The binder covered a patch of the target where helices lie alongside an extended stretch of chain, a loop that runs into a strand. The patch mixed exposed hydrophobic side chains and prolines with charged residues, most of them acidic. The target was an antibiotic biosynthesis monooxygenase from Sphingomonadaceae, possibly one domain of the full protein, and the binder was a nanobody. No affinities were measured, so every structure and outcome described here is a computational prediction.

Target sequence: MKIVIARAQVISDMREVFVGAAGACVAATRREPGCLAYDMYESLTEPGVFVAVEQWESEVAIDAHFLLPHTAAFLETAARCVTTPPLIEEYEASERRVR

Starting nanobody: EVQLVESGGGLVQAGGSLRLSCAASGFTFKSGEVTWYRQAPGKEREWVAAILGIGMLMYADSVKGRFTISRDNSKNTVYLQMNSLKPEDTAVYYCNVLLVVETGDREDYWGQGTQVTVSS

Here is the predicted structure of the unmutated complex.
Amino acid sequence: MKIVIARAQVISDMREVFVGAAGACVAATRREPGCLAYDMYESLTEPGVFVAVEQWESEVAIDAHFLLPHTAAFLETAARCVTTPPLIEEYEASERRVR
Amino acid sequence: EVQLVESGGGLVQAGGSLRLSCAASGFTFKSGEVTWYRQAPGKEREWVAAILGIGMLMYADSVKGRFTISRDNSKNTVYLQMNSLKPEDTAVYYCNVLLVVETGDREDYWGQGTQVTVSS
């Protein structure tokens, strides 16, 4: 199982544009084969900092996600909204445990 | 030790083209993010073009369609091809590499910059 954490800092005047595009991307991505979980959150203490937390069955599913039109559309909109390019980190999860 | 050296800047007339290079030394290929930034006098530094860690290209809206970022692994060099240059593109251009060396740890590396001046 793969976990992806993507972090972006959004220009304050572009927040509503970013959130709208992010919502559309979340809805479309949740229908993708191999997407186990996908959502985006804004930091409680750093306004404008957003984090996507994603769970994927495999790296193949992640690679397919980045080829889809809704992903490309979101990244194009995000480029107009971010102060720096997003940081995307990928992790391999060996075990999932409920505490 | 990672070092970054930018080159290819200079004076060019509006509508012209320049190709910037960022040569890395001491850099071993790892998952990382390469970004060109620019800073005009009296302005904040802004990102221009990036190669994300996943290999995807991103461009700031102000340069989309005019600038192209690329990488040549055989030369350990990243390029910024700048076409249809405008006076507004006048700035010092910087190459940045963000390396993720451990879980959650990030290291930034910057070149010293190269001046691009676009005259009308």

Residues are numbered sequentially along each chain, not by an antibody scheme. In the starting model, the nanobody's framework residues Y37 and W47, with T35 of CDR1 and A50 of CDR2, gathered around the target loop at T84 and P85. The CDR2 residues I54, M56 and M58 reached toward the helices, while L98 and R106 of CDR3 lay against the target strand at L87. The binder's K64 and R106 formed salt bridges with target E76 and E89, respectively. This design served as the first lead, and each candidate was built on the current lead and compared with it.

The first candidate, I54R in CDR2, ranked higher than the starting design. Isoleucine had made hydrophobic contact with the target's F66 and I88. Arginine instead lay along E59, I62 and E90 and formed salt bridges with E59, D63 and E90. A long, positively charged side chain suits such a cluster of carboxylates, and that pairing probably outweighed the nearby positive charge of target K2. The binder's E33 also gained contact with L87 and a hydrogen bond to the backbone of I88. I54R was carried forward.

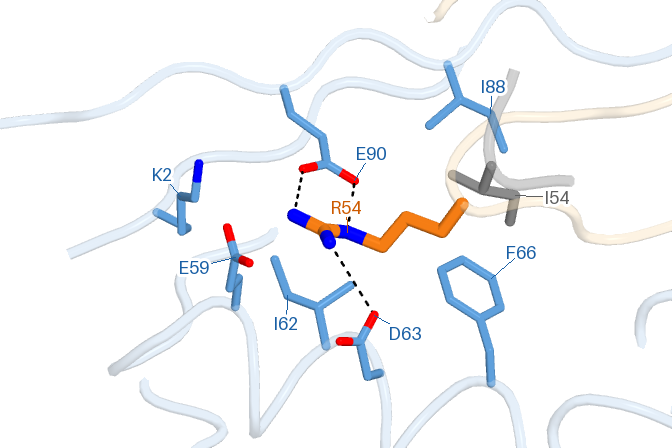
I54R is shown among target K2, E59, I62, D63, F66, I88 and E90, with the old side chain in gray, the new one in orange and target residues in blue. In every panel, a dashed line is a polar contact in that particular model; the description keeps to bonds found in a majority of the models.

With L98M in CDR3, predicted affinity was essentially unchanged. Leucine had rested against target L87, whereas the more flexible methionine only grazed it, and the binder's Y37 lost its contact with T84. These small losses evidently mattered little, and the current lead kept its leucine.

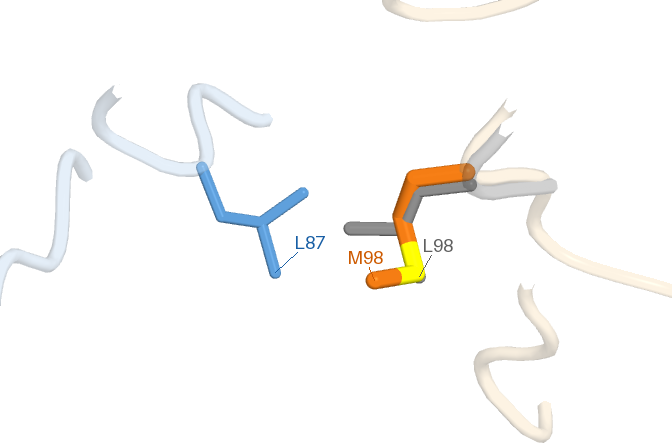
L98M is shown beside target L87.

R54S came out behind in the prediction. Serine touched target F66 but was too short to reach across the acidic cluster and had no charge to offer it. The salt bridges disappeared, as did the hydrogen bond from the binder's E33 to the I88 backbone. Escaping the repulsion from target K2 was apparently poor compensation, and arginine stayed.

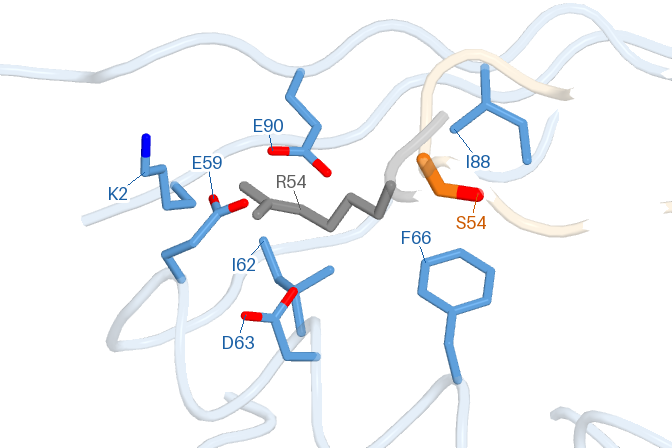
R54S is shown with target K2, E59, I62, D63, F66, I88 and E90.

The CDR2 pair L52T/M56T ranked far lower. In the current lead, L52 sat against target P86 and I88, and M56 against F66 and L75. The candidate could not be placed on the target with confidence, so there were no new contacts to interpret. Threonine is shorter and more polar than either original residue and plausibly left this hydrophobic surface poorly covered, although the loss could not be assigned to one mutation.

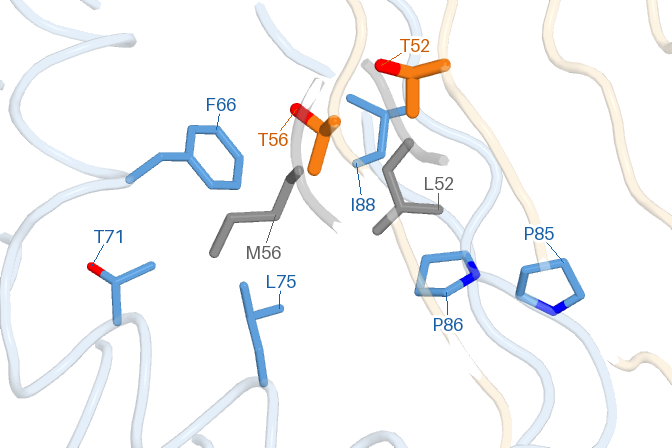
L52T/M56T is shown with target F66, T71, L75, P85, P86 and I88.

R106H, in CDR3, finished about level with the current lead. Histidine preserved arginine's contact with target L87 and E89 but replaced the salt bridge to E89 with a hydrogen bond. A full positive charge therefore seemed dispensable here. The mutation was not kept.

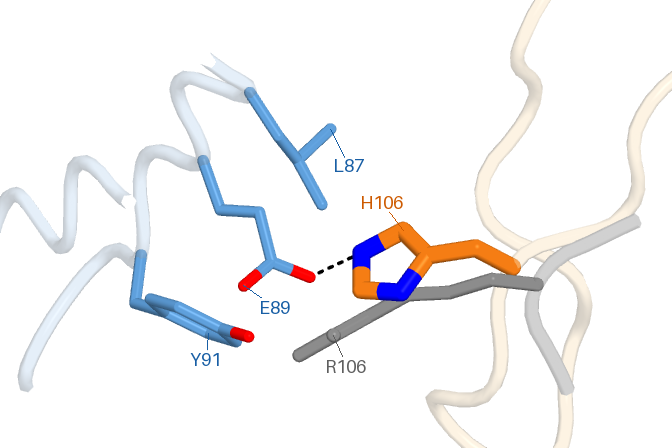
R106H is shown near target L87, E89 and Y91.

Predicted affinity was lower for E33V/R106N. In CDR1, glutamate had touched target L87 and hydrogen-bonded to the I88 backbone, while valine, whose side chain cannot form such a bond, made no lasting contact. Asparagine at 106 only brushed L87 and E89, without a salt bridge, and the binder's L52 lost contact with I88. Both mutations loosened contact with the same strand, so either or both could have been responsible.

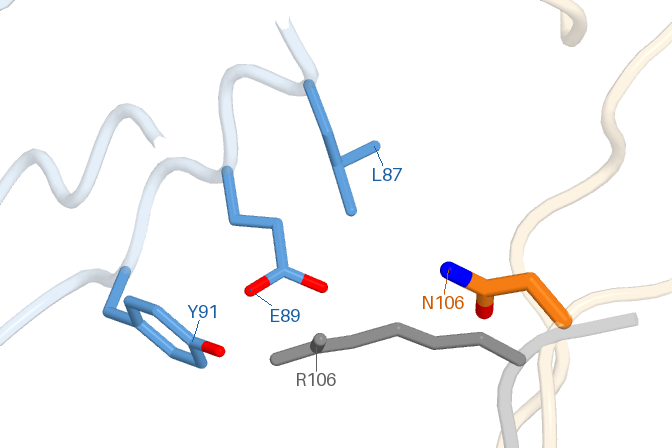
R106N, from the E33V/R106N candidate, is shown near target L87, E89 and Y91.

E33Q/L52I came out ahead in the prediction. Glutamine gave up contact with target L87 but hydrogen-bonded to the backbone of P86 as well as I88. Its amide can both donate and accept hydrogen bonds, whereas a charged glutamate can only accept, which may make glutamine the better partner for exposed backbone. Isoleucine at 52 kept leucine's contact with I88 and lost the one with P86, and the binder's K64 settled more closely against target E76. Neither mutation was tested alone, so the credit belonged to the pair, and both joined I54R in the current lead.

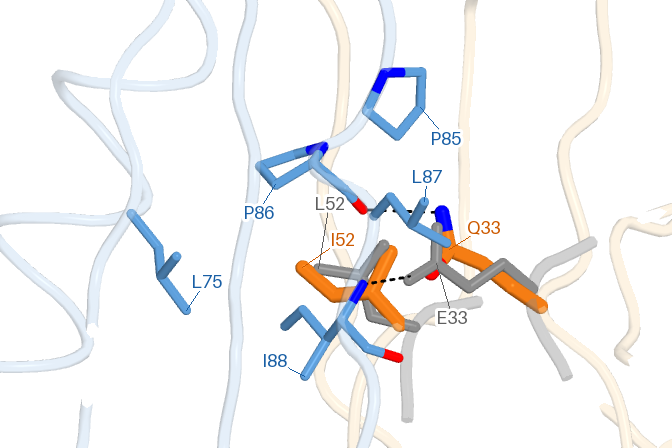
E33Q/L52I is shown with target L75, P85, P86, L87 and I88.

Tried on this new background, R54S again ranked lower. Serine made only glancing contact with target D63, where arginine had formed salt bridges with E59, D63 and E90. Seeing the same result in two backgrounds strengthened the inference that this site rewarded reach and positive charge.

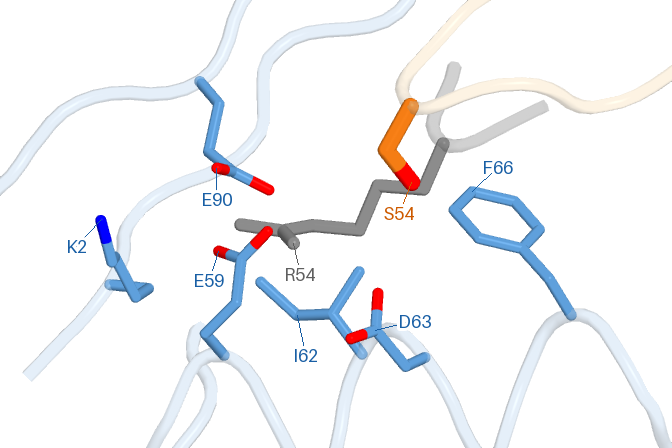
R54S is shown with target K2, E59, I62, D63, F66 and E90.

For Q33L/R54D, predicted affinity was far lower, and no reliable binding arrangement emerged. Leucine could not supply glutamine's hydrogen bonds to the backbone of target P86 and I88. Aspartate would have brought a negative charge to the acidic cluster that arginine had engaged. Both were plausible penalties, but their shares could not be separated.

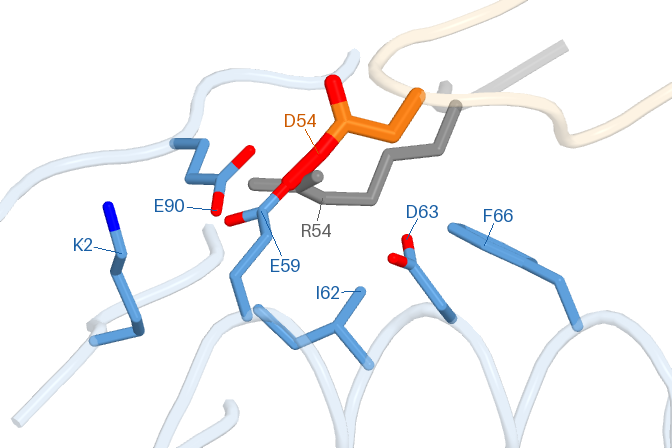
R54D, from the Q33L/R54D candidate, is shown with target K2, E59, I62, D63, F66 and E90.

L98I ranked higher than the current lead. Isoleucine lay against target L87 just as leucine had, and the only added contact was between the binder's Q33 and L87. The contacts did not fully explain the gain. Since methionine had made no difference here in an earlier background, shape may have mattered more than hydrophobicity alone, with isoleucine's branch near the backbone giving a better local fit. L98I was carried forward.

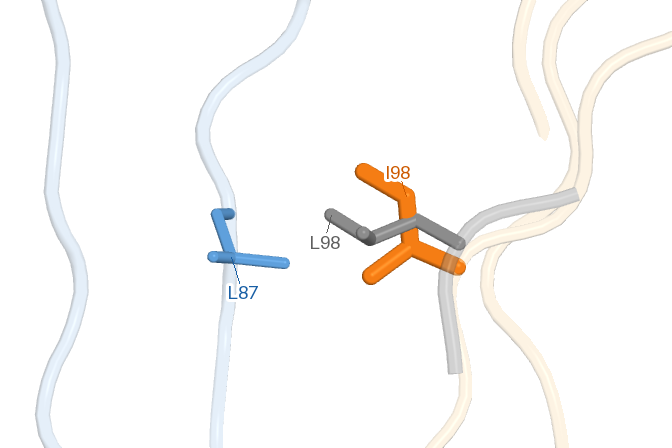
L98I is shown beside target L87.

R106I left the ranking about where it was. Arginine had touched target L87 and formed a salt bridge with E89, while isoleucine simply rested against E89. As with histidine, removing the charge had no clear cost, which suggested that this salt bridge contributed little overall. The current lead retained R106.

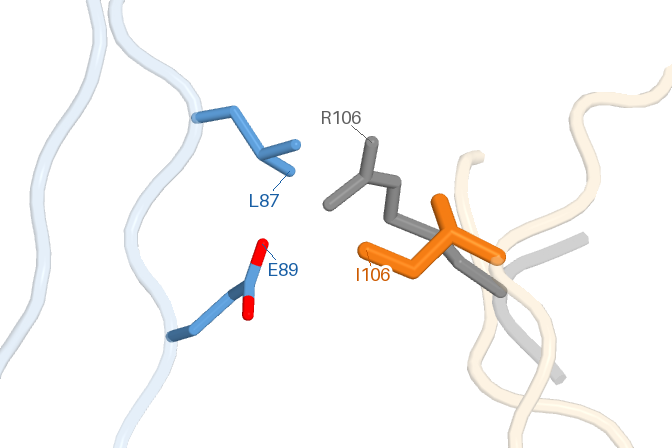
R106I is shown with target L87 and E89.

T35L/R106K fell behind in the prediction. Lysine preserved both the contact with target L87 and the salt bridge to E89, and leucine at 35 touched P85 as threonine had. Nearby, the binder's M58 gained contact with P85 while W47 lost contact with V82. Given the tolerance seen at 106, the larger side chain at 35 was the likelier cause, perhaps by disturbing the fit around the target loop, but it was not tested alone.

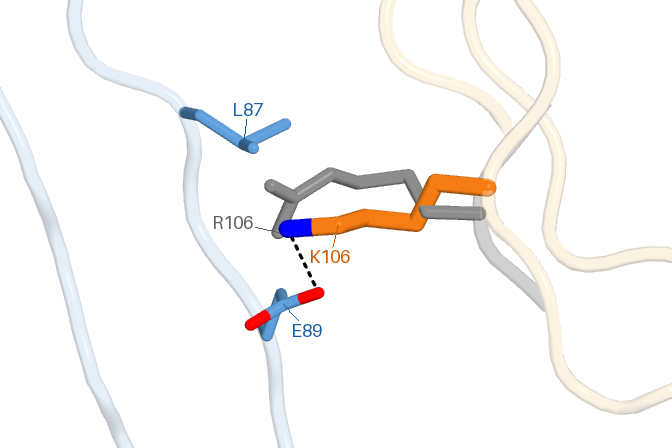
R106K, from the T35L/R106K candidate, is shown with target L87 and E89.

The CDR2 mutation A50L ranked far lower. Leucine still touched target P85, as alanine had, but the contacts around it were rearranged. The binder's Y37 moved from T84 to P85, M56 gained I88, M58 gained A78, and R54 drew away from I62 and K2. There was probably room for only a small side chain against this proline, so that extra bulk shifted the whole interface. The new contacts did not make up for that disturbance.

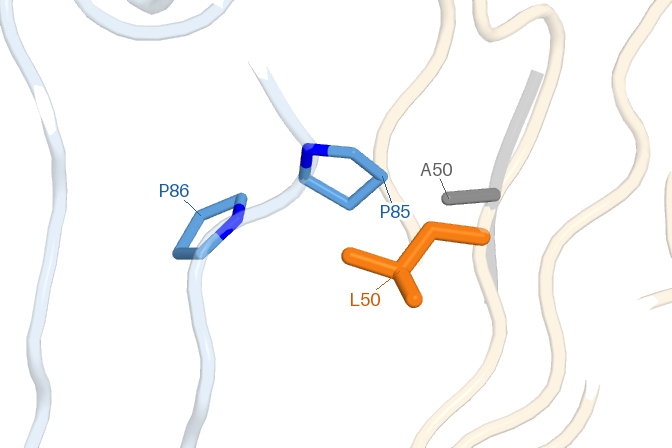
A50L is shown against target P85 and P86.

G53L/R54N also had a far lower predicted affinity. Glycine had scarcely reached target I88, and leucine now contacted both F66 and I88. Asparagine at 54, however, offered only a hydrogen bond to D63 in place of arginine's salt bridges. That loss fitted the serine results, although crowding or backbone strain from leucine in this CDR2 loop might have added to it.

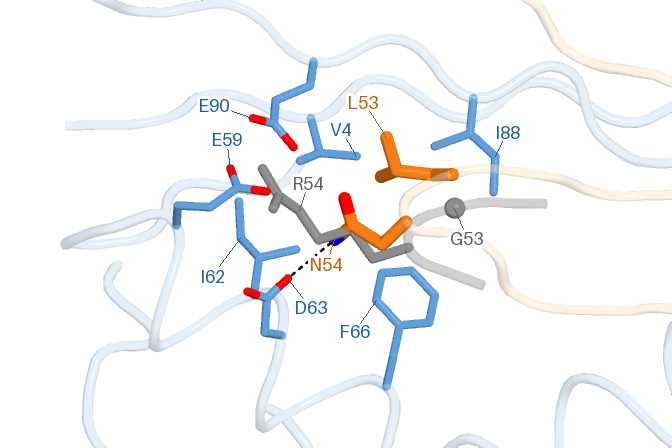
G53L/R54N is shown with target V4, E59, I62, D63, F66, I88 and E90.

G53A made no clear difference to the prediction. The added methyl group reached target F66 and I88, improving on glycine's marginal contact. A small side chain thus seemed to fit here without bringing a net benefit, and glycine remained.

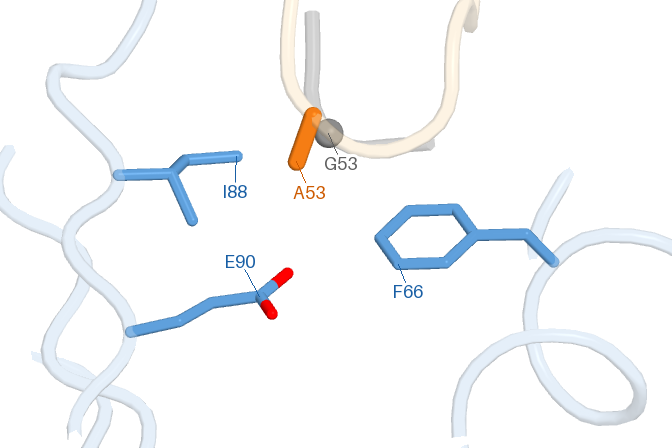
G53A is shown near target F66, I88 and E90.

Q33Y/V100Y came out far behind in the prediction. Tyrosine at 33 touched target L87 and I88 and kept a hydrogen bond to the I88 backbone, but lost glutamine's bond to P86. In CDR3, tyrosine at 100 lay against E89 and hydrogen-bonded to it, where valine had hardly made contact. Meanwhile the binder's Y37 lost T84, I52 lost I88, and R106 lost its salt bridge with E89. The aromatic rings may have displaced their neighbours along the strand, though neither could be blamed individually.

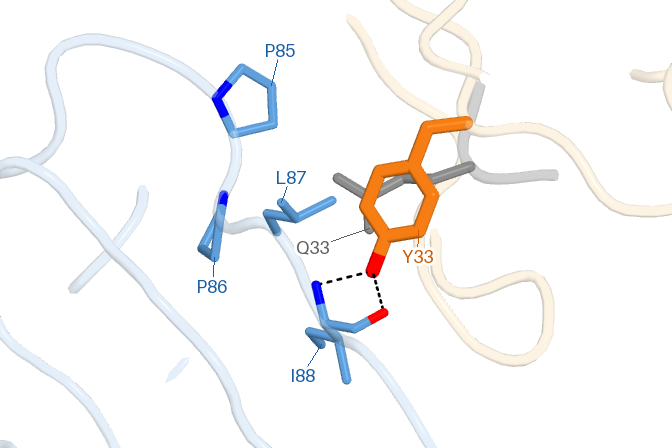
Q33Y, from the Q33Y/V100Y candidate, is shown with target P85, P86, L87 and I88.

The best design overall was the lead carrying E33Q/L52I/I54R/L98I. It ranked far higher than the starting nanobody, and its interface was predicted with confidence.

Final nanobody: EVQLVESGGGLVQAGGSLRLSCAASGFTFKSGQVTWYRQAPGKEREWVAAIIGRGMLMYADSVKGRFTISRDNSKNTVYLQMNSLKPEDTAVYYCNVILVVETGDREDYWGQGTQVTVSS

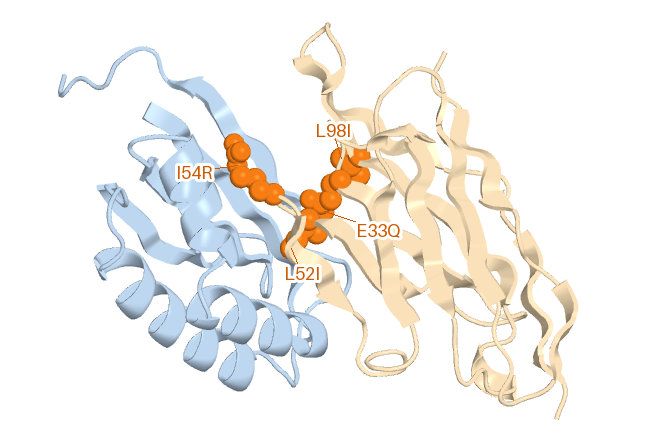
The whole final complex is shown with the target in pale blue, the binder in pale orange and the side chains that differ from the start as orange spheres.

For this target, the predictions favored a long, positive side chain at binder position 54, where arginine met the acidic E59, D63 and E90. Along the extended stretch from target P86 to I88, they favored glutamine at 33 for backbone hydrogen bonds, in combination with isoleucine at 52, and isoleucine at 98 against L87. The hydrophobic surface at target F66, L75, A79 and P86 remained covered by the binder's M56 and M58. Around target P85, the preferred arrangement kept A50 and T35 small, with Y37 and W47 against the loop. Those framework residues, like D61 beside target R80 and K64 paired with E76, were never varied, so their importance was untested. Position 106 tolerated histidine or isoleucine, and position 53 tolerated alanine.

The predictions argued most directly against bulk at 50 and against serine at 54. Paired mutations also cautioned against asparagine or aspartate at 54, threonines at 52 and 56, leucine at 35, and hydrophobic or aromatic replacements at 33. Added contacts helped little when they unsettled existing ones, and the favored design matched charge to the acidic cluster, hydrogen bonds to the exposed backbone and modest size to the space around the loop.